# Mutating a helical minibinder against an N-acetyltransferase domain

A tyrosine sits in a loop at one side of the binding site on this N-acetyltransferase domain-containing protein from Alphaproteobacteria. Beside it, strands display both acidic and hydrophobic side chains, and a helix bearing mixed charges completes the surface.

Target sequence: MDIATRRMTADDLNALKGIDAAPTLNSTADRTADRIEGLASFLGQKAGAGLVAYALATDAMPELLLGYIIGFSVNQDAEIIDLVVRSDYRRQGIGRQLIKGFCDAFGDHVTYLEVARKNRPAYQLYLNMGFVEYGNRKAYYQTANGRDDAILMRKYGSISPDIKLKS

Starting binder, 64 residues: MTIEEMLEEILESLDKIIKEGDDLVEELKKIDSKLAMRFKYGDVPELKQIYRAFFSLYKEVKKQ

A model of the two together, with the target as the first chain:
């Protein structure tokens, strides 16, 4: 299956209604309308940056949106705010491709993210992509069984970091 | 109070504000989803950027 990424635009929002959201950032109701309103508000922001991942159309199948990544980019610093991959297409490298595309396009100096401590698959993915821990927020995420910490992670990009921050 | 201790208190306060801000998003959704989403995708990330600026200063001070 050929997978590509492109810049997210407002035209993608309707198709993105069909993609399930990441559990750690959703309300218990998991309301699609709130998620789409959030994406629309995000796309209206000057520093907002997003990519969609999609399967290329074939003679037999139309193009299919598989996931997205959104964040901010200011002066070559970037922050990943959300990463979502369709549940039926996980573990096929789509998340890796979205992260790489985002970091390459927006994170020339440094890319930041926050991930739930108990979300070990996402944490391991970011670690394998070259992110390293630099802090935490205790009891940041609400869960059904109480609260979970956020692990603060960062990855330096292609421009030179200063010597004390060398990765 | 030392400069290091001042920065530790600032970071702790910002961390608390960020946590309370994230919790507030869920409550705002109950009354005005557009306002909640603007806060979530605008103001909360801006607070995190401020946190990182002070964190960078803190690491610089600790190097001294």

Every structure and binding outcome here was predicted by computation, and none was measured.

The binder's first helix lay against the target loop containing that tyrosine, Tyr140, while its second ran from the target helix across the strands. Each variant was made from the best design so far and compared with it.

## K19Q, M37W and K48R

Binder Lys19 touched target Ala139, Tyr140 and Arg147, and Met37 lay against target Glu37 and Gly38. Binder Lys48 formed a salt bridge with target Glu114 and a hydrogen bond with Tyr140. The triple variant was predicted to bind less avidly than the starting design.

Gln19 kept only Tyr140, Trp37 lay against target Asp34, Arg35 and Gly38, and Arg48 paired with Glu79 and Glu114 but lost Tyr140. Looser contact with the loop may have outweighed the extra salt bridge, though no single mutation could be blamed.

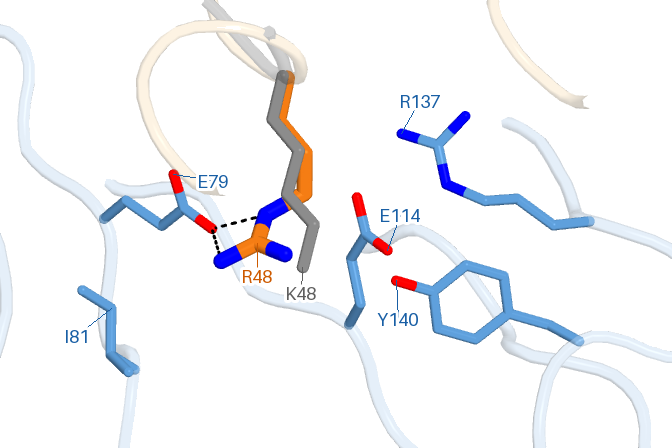
K48R near target Glu79, Glu114 and Tyr140, with the old side chain gray, the new one orange and target residues blue. Here and below, any dashes link polar atoms that lie close in one sampled model; the text follows the consensus of the predictions, so the two can differ.

## D15N, K29E and R52E

Binder Asp15 and Arg52 formed salt bridges with target Arg137 and Glu79, respectively, while Lys29 grazed target Asp34. After these mutations, the binder showed a large loss in predicted affinity.

No reliable binding arrangement emerged. Removing both bridges and placing glutamates near acidic target residues probably contributed, but the effects were not separated.

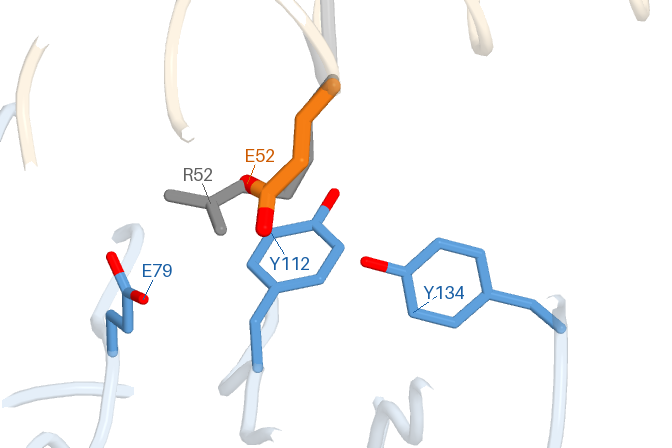
R52E, overlaid on the earlier pose, with target Glu79, Tyr112 and Tyr134.

## K48W

Binder Lys48 bonded to target Glu114 and Tyr140. The tryptophan mutant was expected to bind less avidly than the starting design.

Trp48 rested on Phe72 and Glu114 without either polar bond, and the binder shifted, drawing its Ile18 away from the target. Aromatic packing apparently could not replace the charge pair.

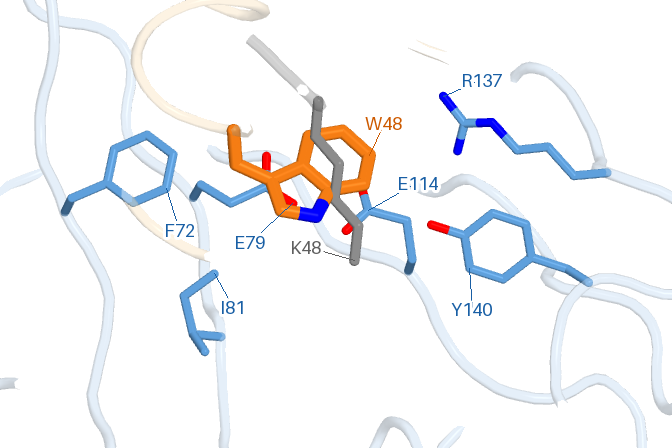
K48W among target Phe72, Glu114 and Tyr140.

## K34R

Binder Lys34 rested against Glu37 of the target helix. Arginine here had a neutral influence on predicted binding and was not retained.

Arg34 added a salt bridge with Glu37. Surface ion pairs compete with water, which may explain the lack of benefit.

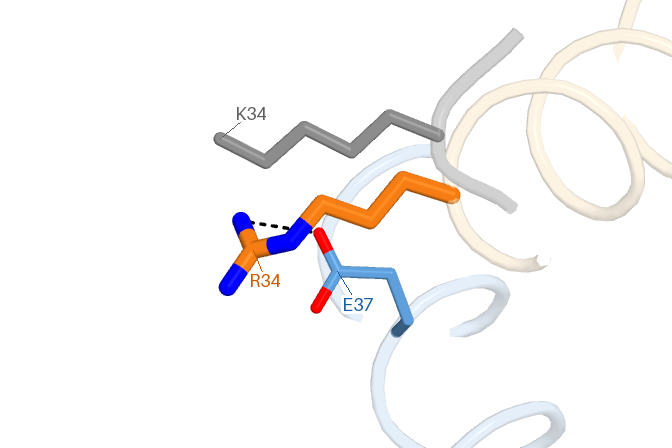
K34R beside target Glu37.

## K48V

Valine replaced binder Lys48, the partner of target Glu114 and Tyr140. This variant was predicted to bind far less avidly than the starting design.

The complex could not be modelled reliably. Valine offered neither charge nor reach, so it probably forfeited even the packing that tryptophan had supplied.

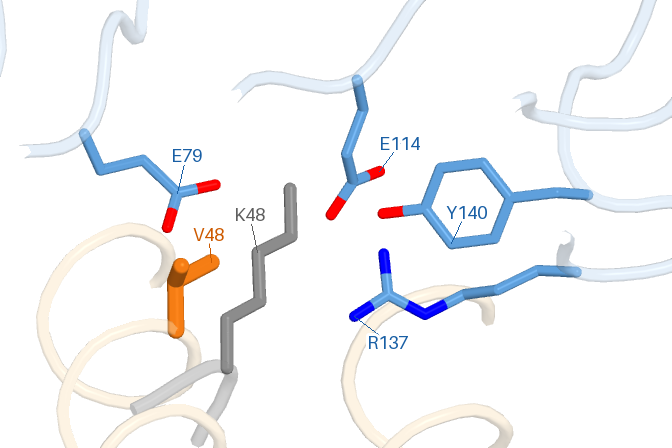
K48V with target Glu79, Glu114 and Tyr140.

## K30E

Lys30, in the binder's first helix, had no consistent target partner. After K30E, the binder showed a gain in predicted affinity and became the best design so far.

Glu30 had no partner either, but the pose moved. Binder Met37 and Tyr41 reached target Arg35, while Ile18 left the target and Asp23 lost its hydrogen bond to target Gln142. The benefit seemed indirect, and the contacts did not reveal its cause.

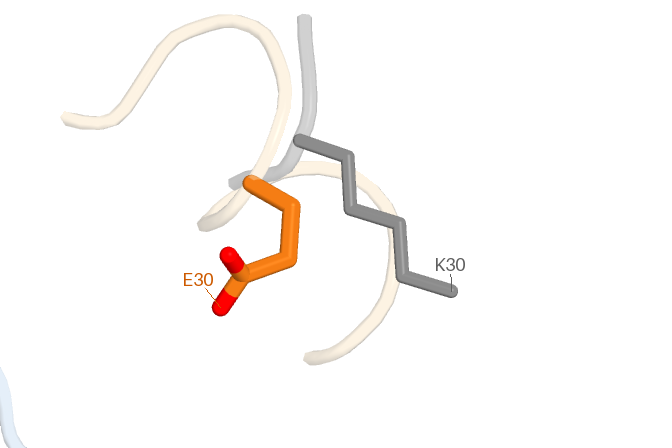
K30E, with the old binder overlaid on the new pose and no target residue near enough to draw.

## E46D

Glu46, in the binder's second helix, leaned on target Gln45. The aspartate mutant was expected to bind far less avidly than the K30E design.

Asp46 lost that contact, and binder Met37 and Tyr41 left target Arg35 as some starting contacts returned. With charge unchanged, aspartate's shorter reach or lower helix propensity was the likely cause.

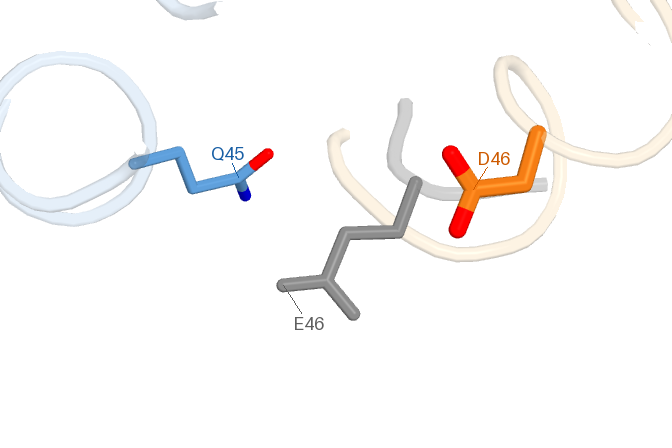
E46D beside target Gln45.

## Y41F

Binder Tyr41 lay among target Arg35, Gly38, Leu39 and Ile70, hydrogen-bonding to Asp82 and, through backbone, to Gln45. Phenylalanine here disfavored binding in the prediction.

Phe41 kept most of the packing but lost Leu39 and both hydrogen bonds. The hydroxyl, the only group removed, probably secured the ring against Asp82.

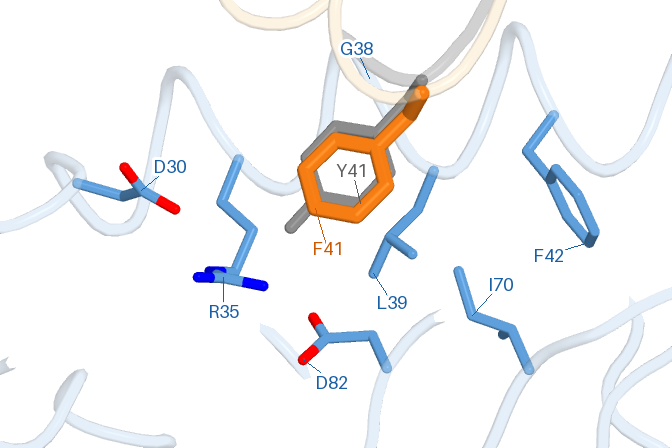
Y41F among target Arg35, Leu39, Ile70 and Asp82.

## M37H

Binder Met37 now spanned target Asp30, Asp34 and Arg35. The histidine variant was predicted to bind far less avidly than the best design so far.

His37 touched only Asp34, and binder Tyr41 and Glu46 lost target Arg35 and Gln45, respectively. A rigid, polar ring probably followed this surface less well than flexible methionine.

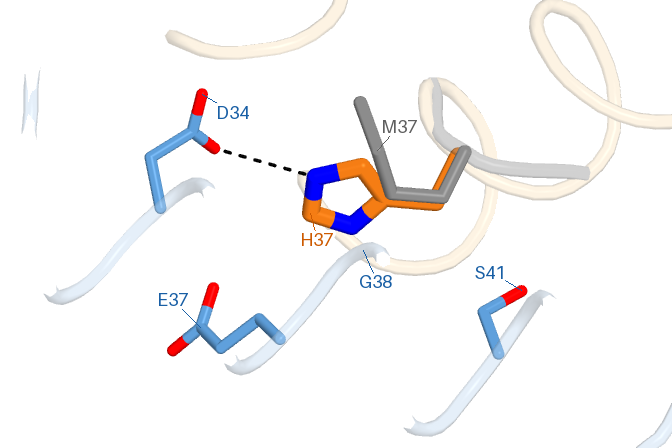
M37H near target Asp34, Glu37 and Gly38, with the old binder overlaid on the new pose.

## K59I

Lys59, near the binder's C-terminus, formed a salt bridge with target Asp77 and a hydrogen bond with Tyr112. After K59I, the binder showed a loss in computed affinity.

Ile59 found no lasting partner, and binder Met37 and Tyr41 again left target Arg35. The lysine may have held this end of the helix in place.

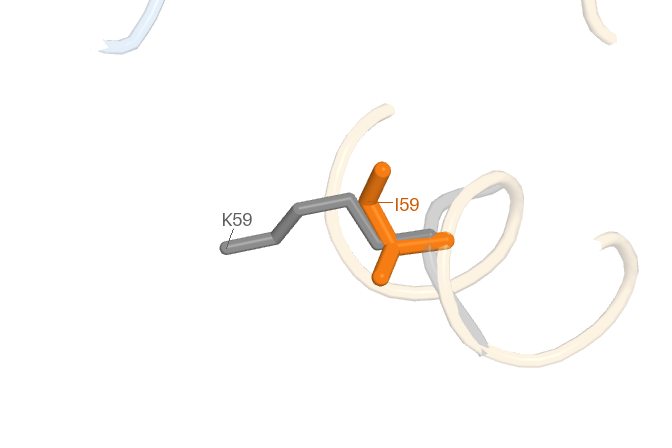
K59I, with the old binder overlaid on the new pose and no target residue within drawing range.

## K29L

Binder Lys29 now formed a salt bridge with target Asp30. The leucine mutant was expected to bind far less avidly than the best design so far.

Leu29 lay against target Arg31 instead, and binder Tyr41 lost its backbone hydrogen bond with target Gln45. A hydrophobic side chain probably suited this polar loop poorly.

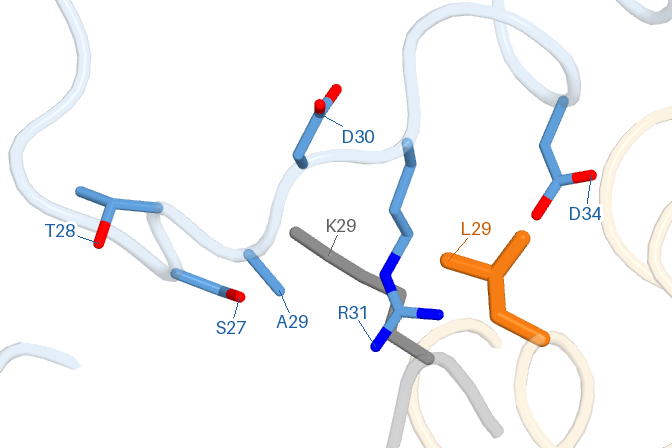
K29L beside target Thr28, Asp30 and Arg31.

## D22Y

Asp22, in the binder's first helix, hydrogen-bonded to target Tyr140. Tyrosine here favored binding in the prediction, and the variant became the best design so far.

Tyr22 nestled against target Tyr140 and Tyr141 and hydrogen-bonded to Glu114, while binder Lys48 gained salt bridges with Glu79 and Glu114. Covering the aromatic loop, and removing a negative charge near Glu114, could both have helped.

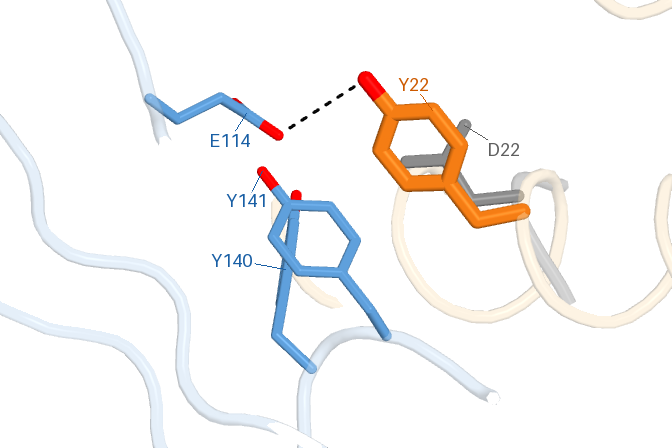
D22Y with target Glu114, Tyr140 and Tyr141.

## K29Q

Binder Lys29 paired with target Asp30 and by now also hydrogen-bonded to Thr28. The glutamine variant was predicted to bind about as well as the best design so far, and was set aside.

Gln29 only brushed target Ala29 and Asp30, while binder Arg38 gained a salt bridge with target Glu37. Taken with K29L, this suggested that polarity mattered more here than charge.

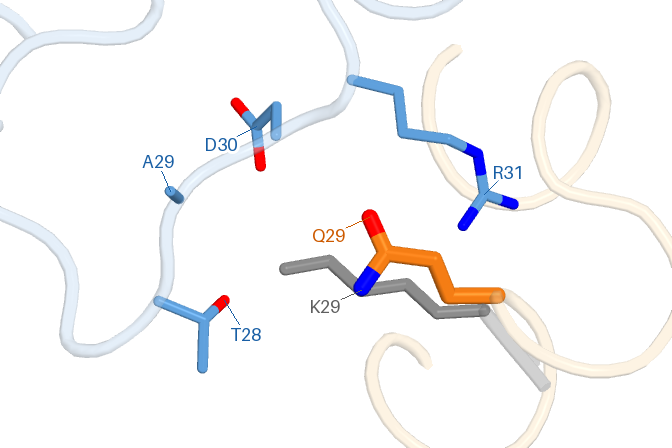
K29Q near target Thr28, Ala29 and Asp30.

## E26Q

Binder Glu26 hydrogen-bonded to target Thr28 and touched Gln142. After E26Q, predicted affinity was about level, and the mutation was not kept.

Gln26 preserved both contacts, presumably because these neutral partners did not require a charge.

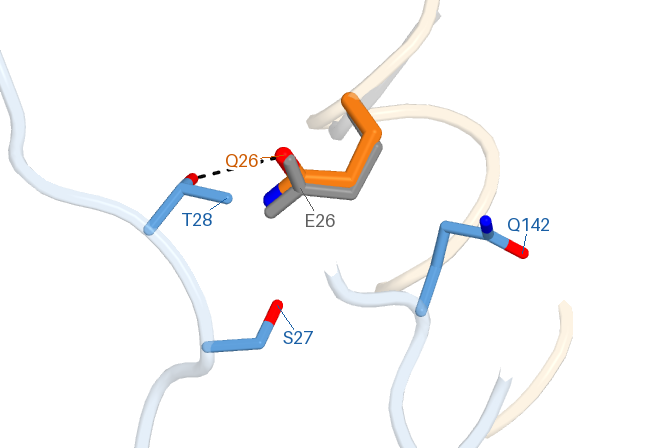
E26Q with target Thr28 and Gln142.

## Y22L, E27K and P45V

Binder Tyr22 engaged target Glu114, Tyr140 and Tyr141, Glu27 skimmed Gln142, and Pro45 touched Phe42. The triple mutant was expected to bind more avidly than its parent, and all three mutations were carried forward.

Leu22 kept only Tyr140 and Lys27 had no regular partner, but Val45 reached Phe42, Phe72 and Ile81. Binder Tyr41 also gained target Ile81. Fuller hydrophobic packing and relief of a proline within the helix were plausible reasons, although no mutation was tested alone.

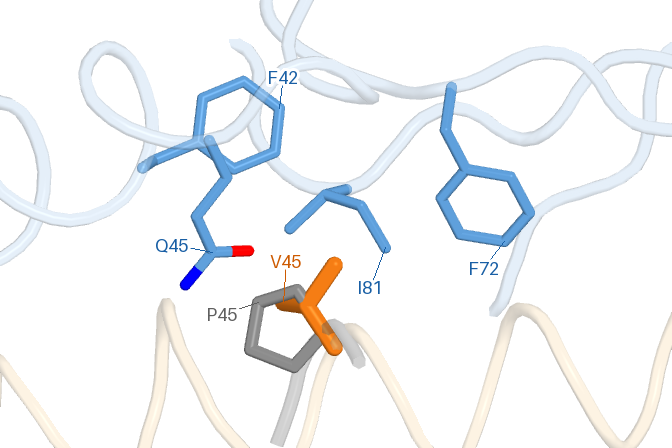
P45V among target Phe42, Phe72 and Ile81.

## Q49I

Binder Gln49 lay on target Phe72 and Val74. Isoleucine here made little difference to modelled binding and was not adopted.

Ile49 touched target Ala47 and Phe72, but binder Val45 lost Phe72 and Ile81. One hydrophobic contact seemed to have been traded for another.

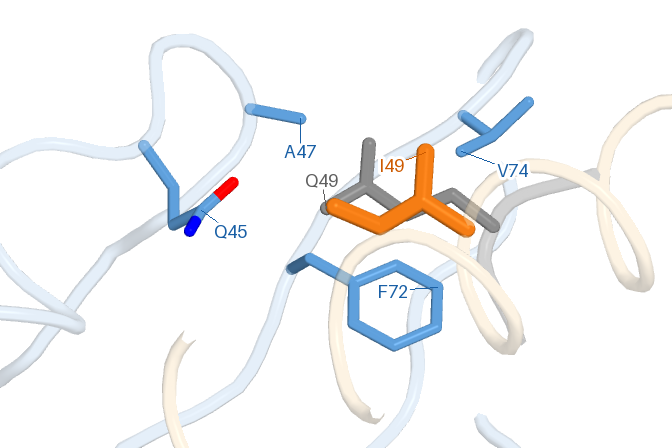
Q49I with target Ala47, Phe72 and Val74.

## L22E, M37D and K40Q

Binder Leu22 touched target Tyr140, Met37 spanned Asp30, Asp34 and Arg35, and Lys40 paired with Asp30. This variant was predicted to bind less avidly than the best design so far.

Glu22 still touched Tyr140, Asp37 met Arg35 and the Gly38 backbone, and Gln40 hydrogen-bonded to Arg31. A salt bridge had gone and two acids had replaced hydrophobic residues near acidic target groups, any of which might have hurt.

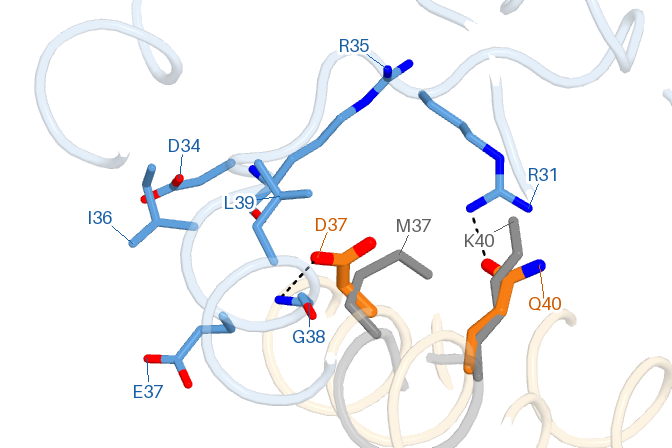
M37D and K40Q near target Arg31, Asp34, Arg35 and Gly38.

## K34E, K48N and S56K

Binder Lys34 touched target Glu37, Lys48 met Phe72 and paired with Glu114, and Ser56 grazed Asn75 and Asp77. After these mutations, the binder showed a large drop in predicted affinity.

No dependable pose was found. Losing Lys48 echoed earlier variants, but repulsion between binder Glu34 and target Glu37, or the bulkier Lys56, could also have contributed.

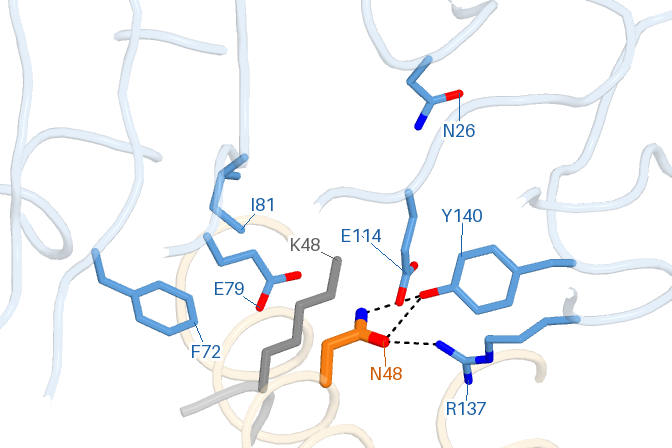
K48N with target Phe72, Glu79 and Glu114.

## What the predictions favor

The best design overall carried D22L, E27K, K30E and P45V. It was predicted to bind far better than the starting design, with a confidently modelled interface.

Final binder: MTIEEMLEEILESLDKIIKEGLDLVEKLKEIDSKLAMRFKYGDVVELKQIYRAFFSLYKEVKKQ

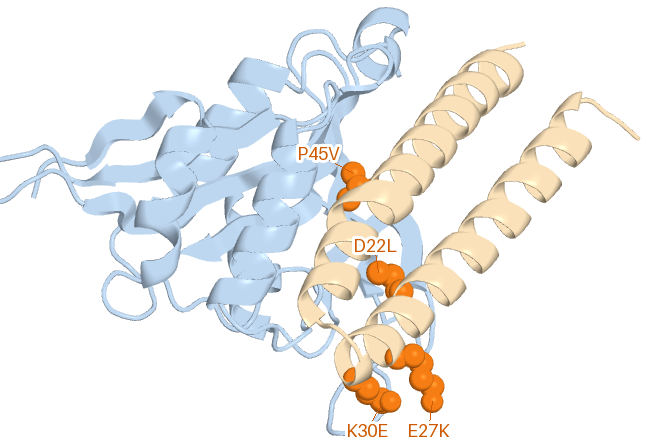
The final complex, with the target pale blue, the binder pale orange and side chains changed from the start as orange spheres.

At the center, the predictions favor binder Tyr41, its hydroxyl reaching target Asp82, flanked by flexible Met37 and a small hydrophobic residue at position 45 facing target Phe42, Phe72 and Ile81. Binder position 22 appears to suit tyrosine or leucine against target Tyr140.

Around this center, they favor complementary charges: binder Lys48 for target Glu114 and Lys59 for Asp77. Binder Arg52 and Asp15, paired with target Glu79 and Arg137, look worth keeping, though they were changed only in combination. Binder position 29 prefers lysine or glutamine to leucine, and position 46 glutamate to aspartate. Glu30 is favored despite making no steady contact.

The predictions argue against uncharged replacements for binder Lys48 or Lys59, histidine at position 37, loss of the Tyr41 hydroxyl and, more tentatively, new acids facing the target's acidic residues.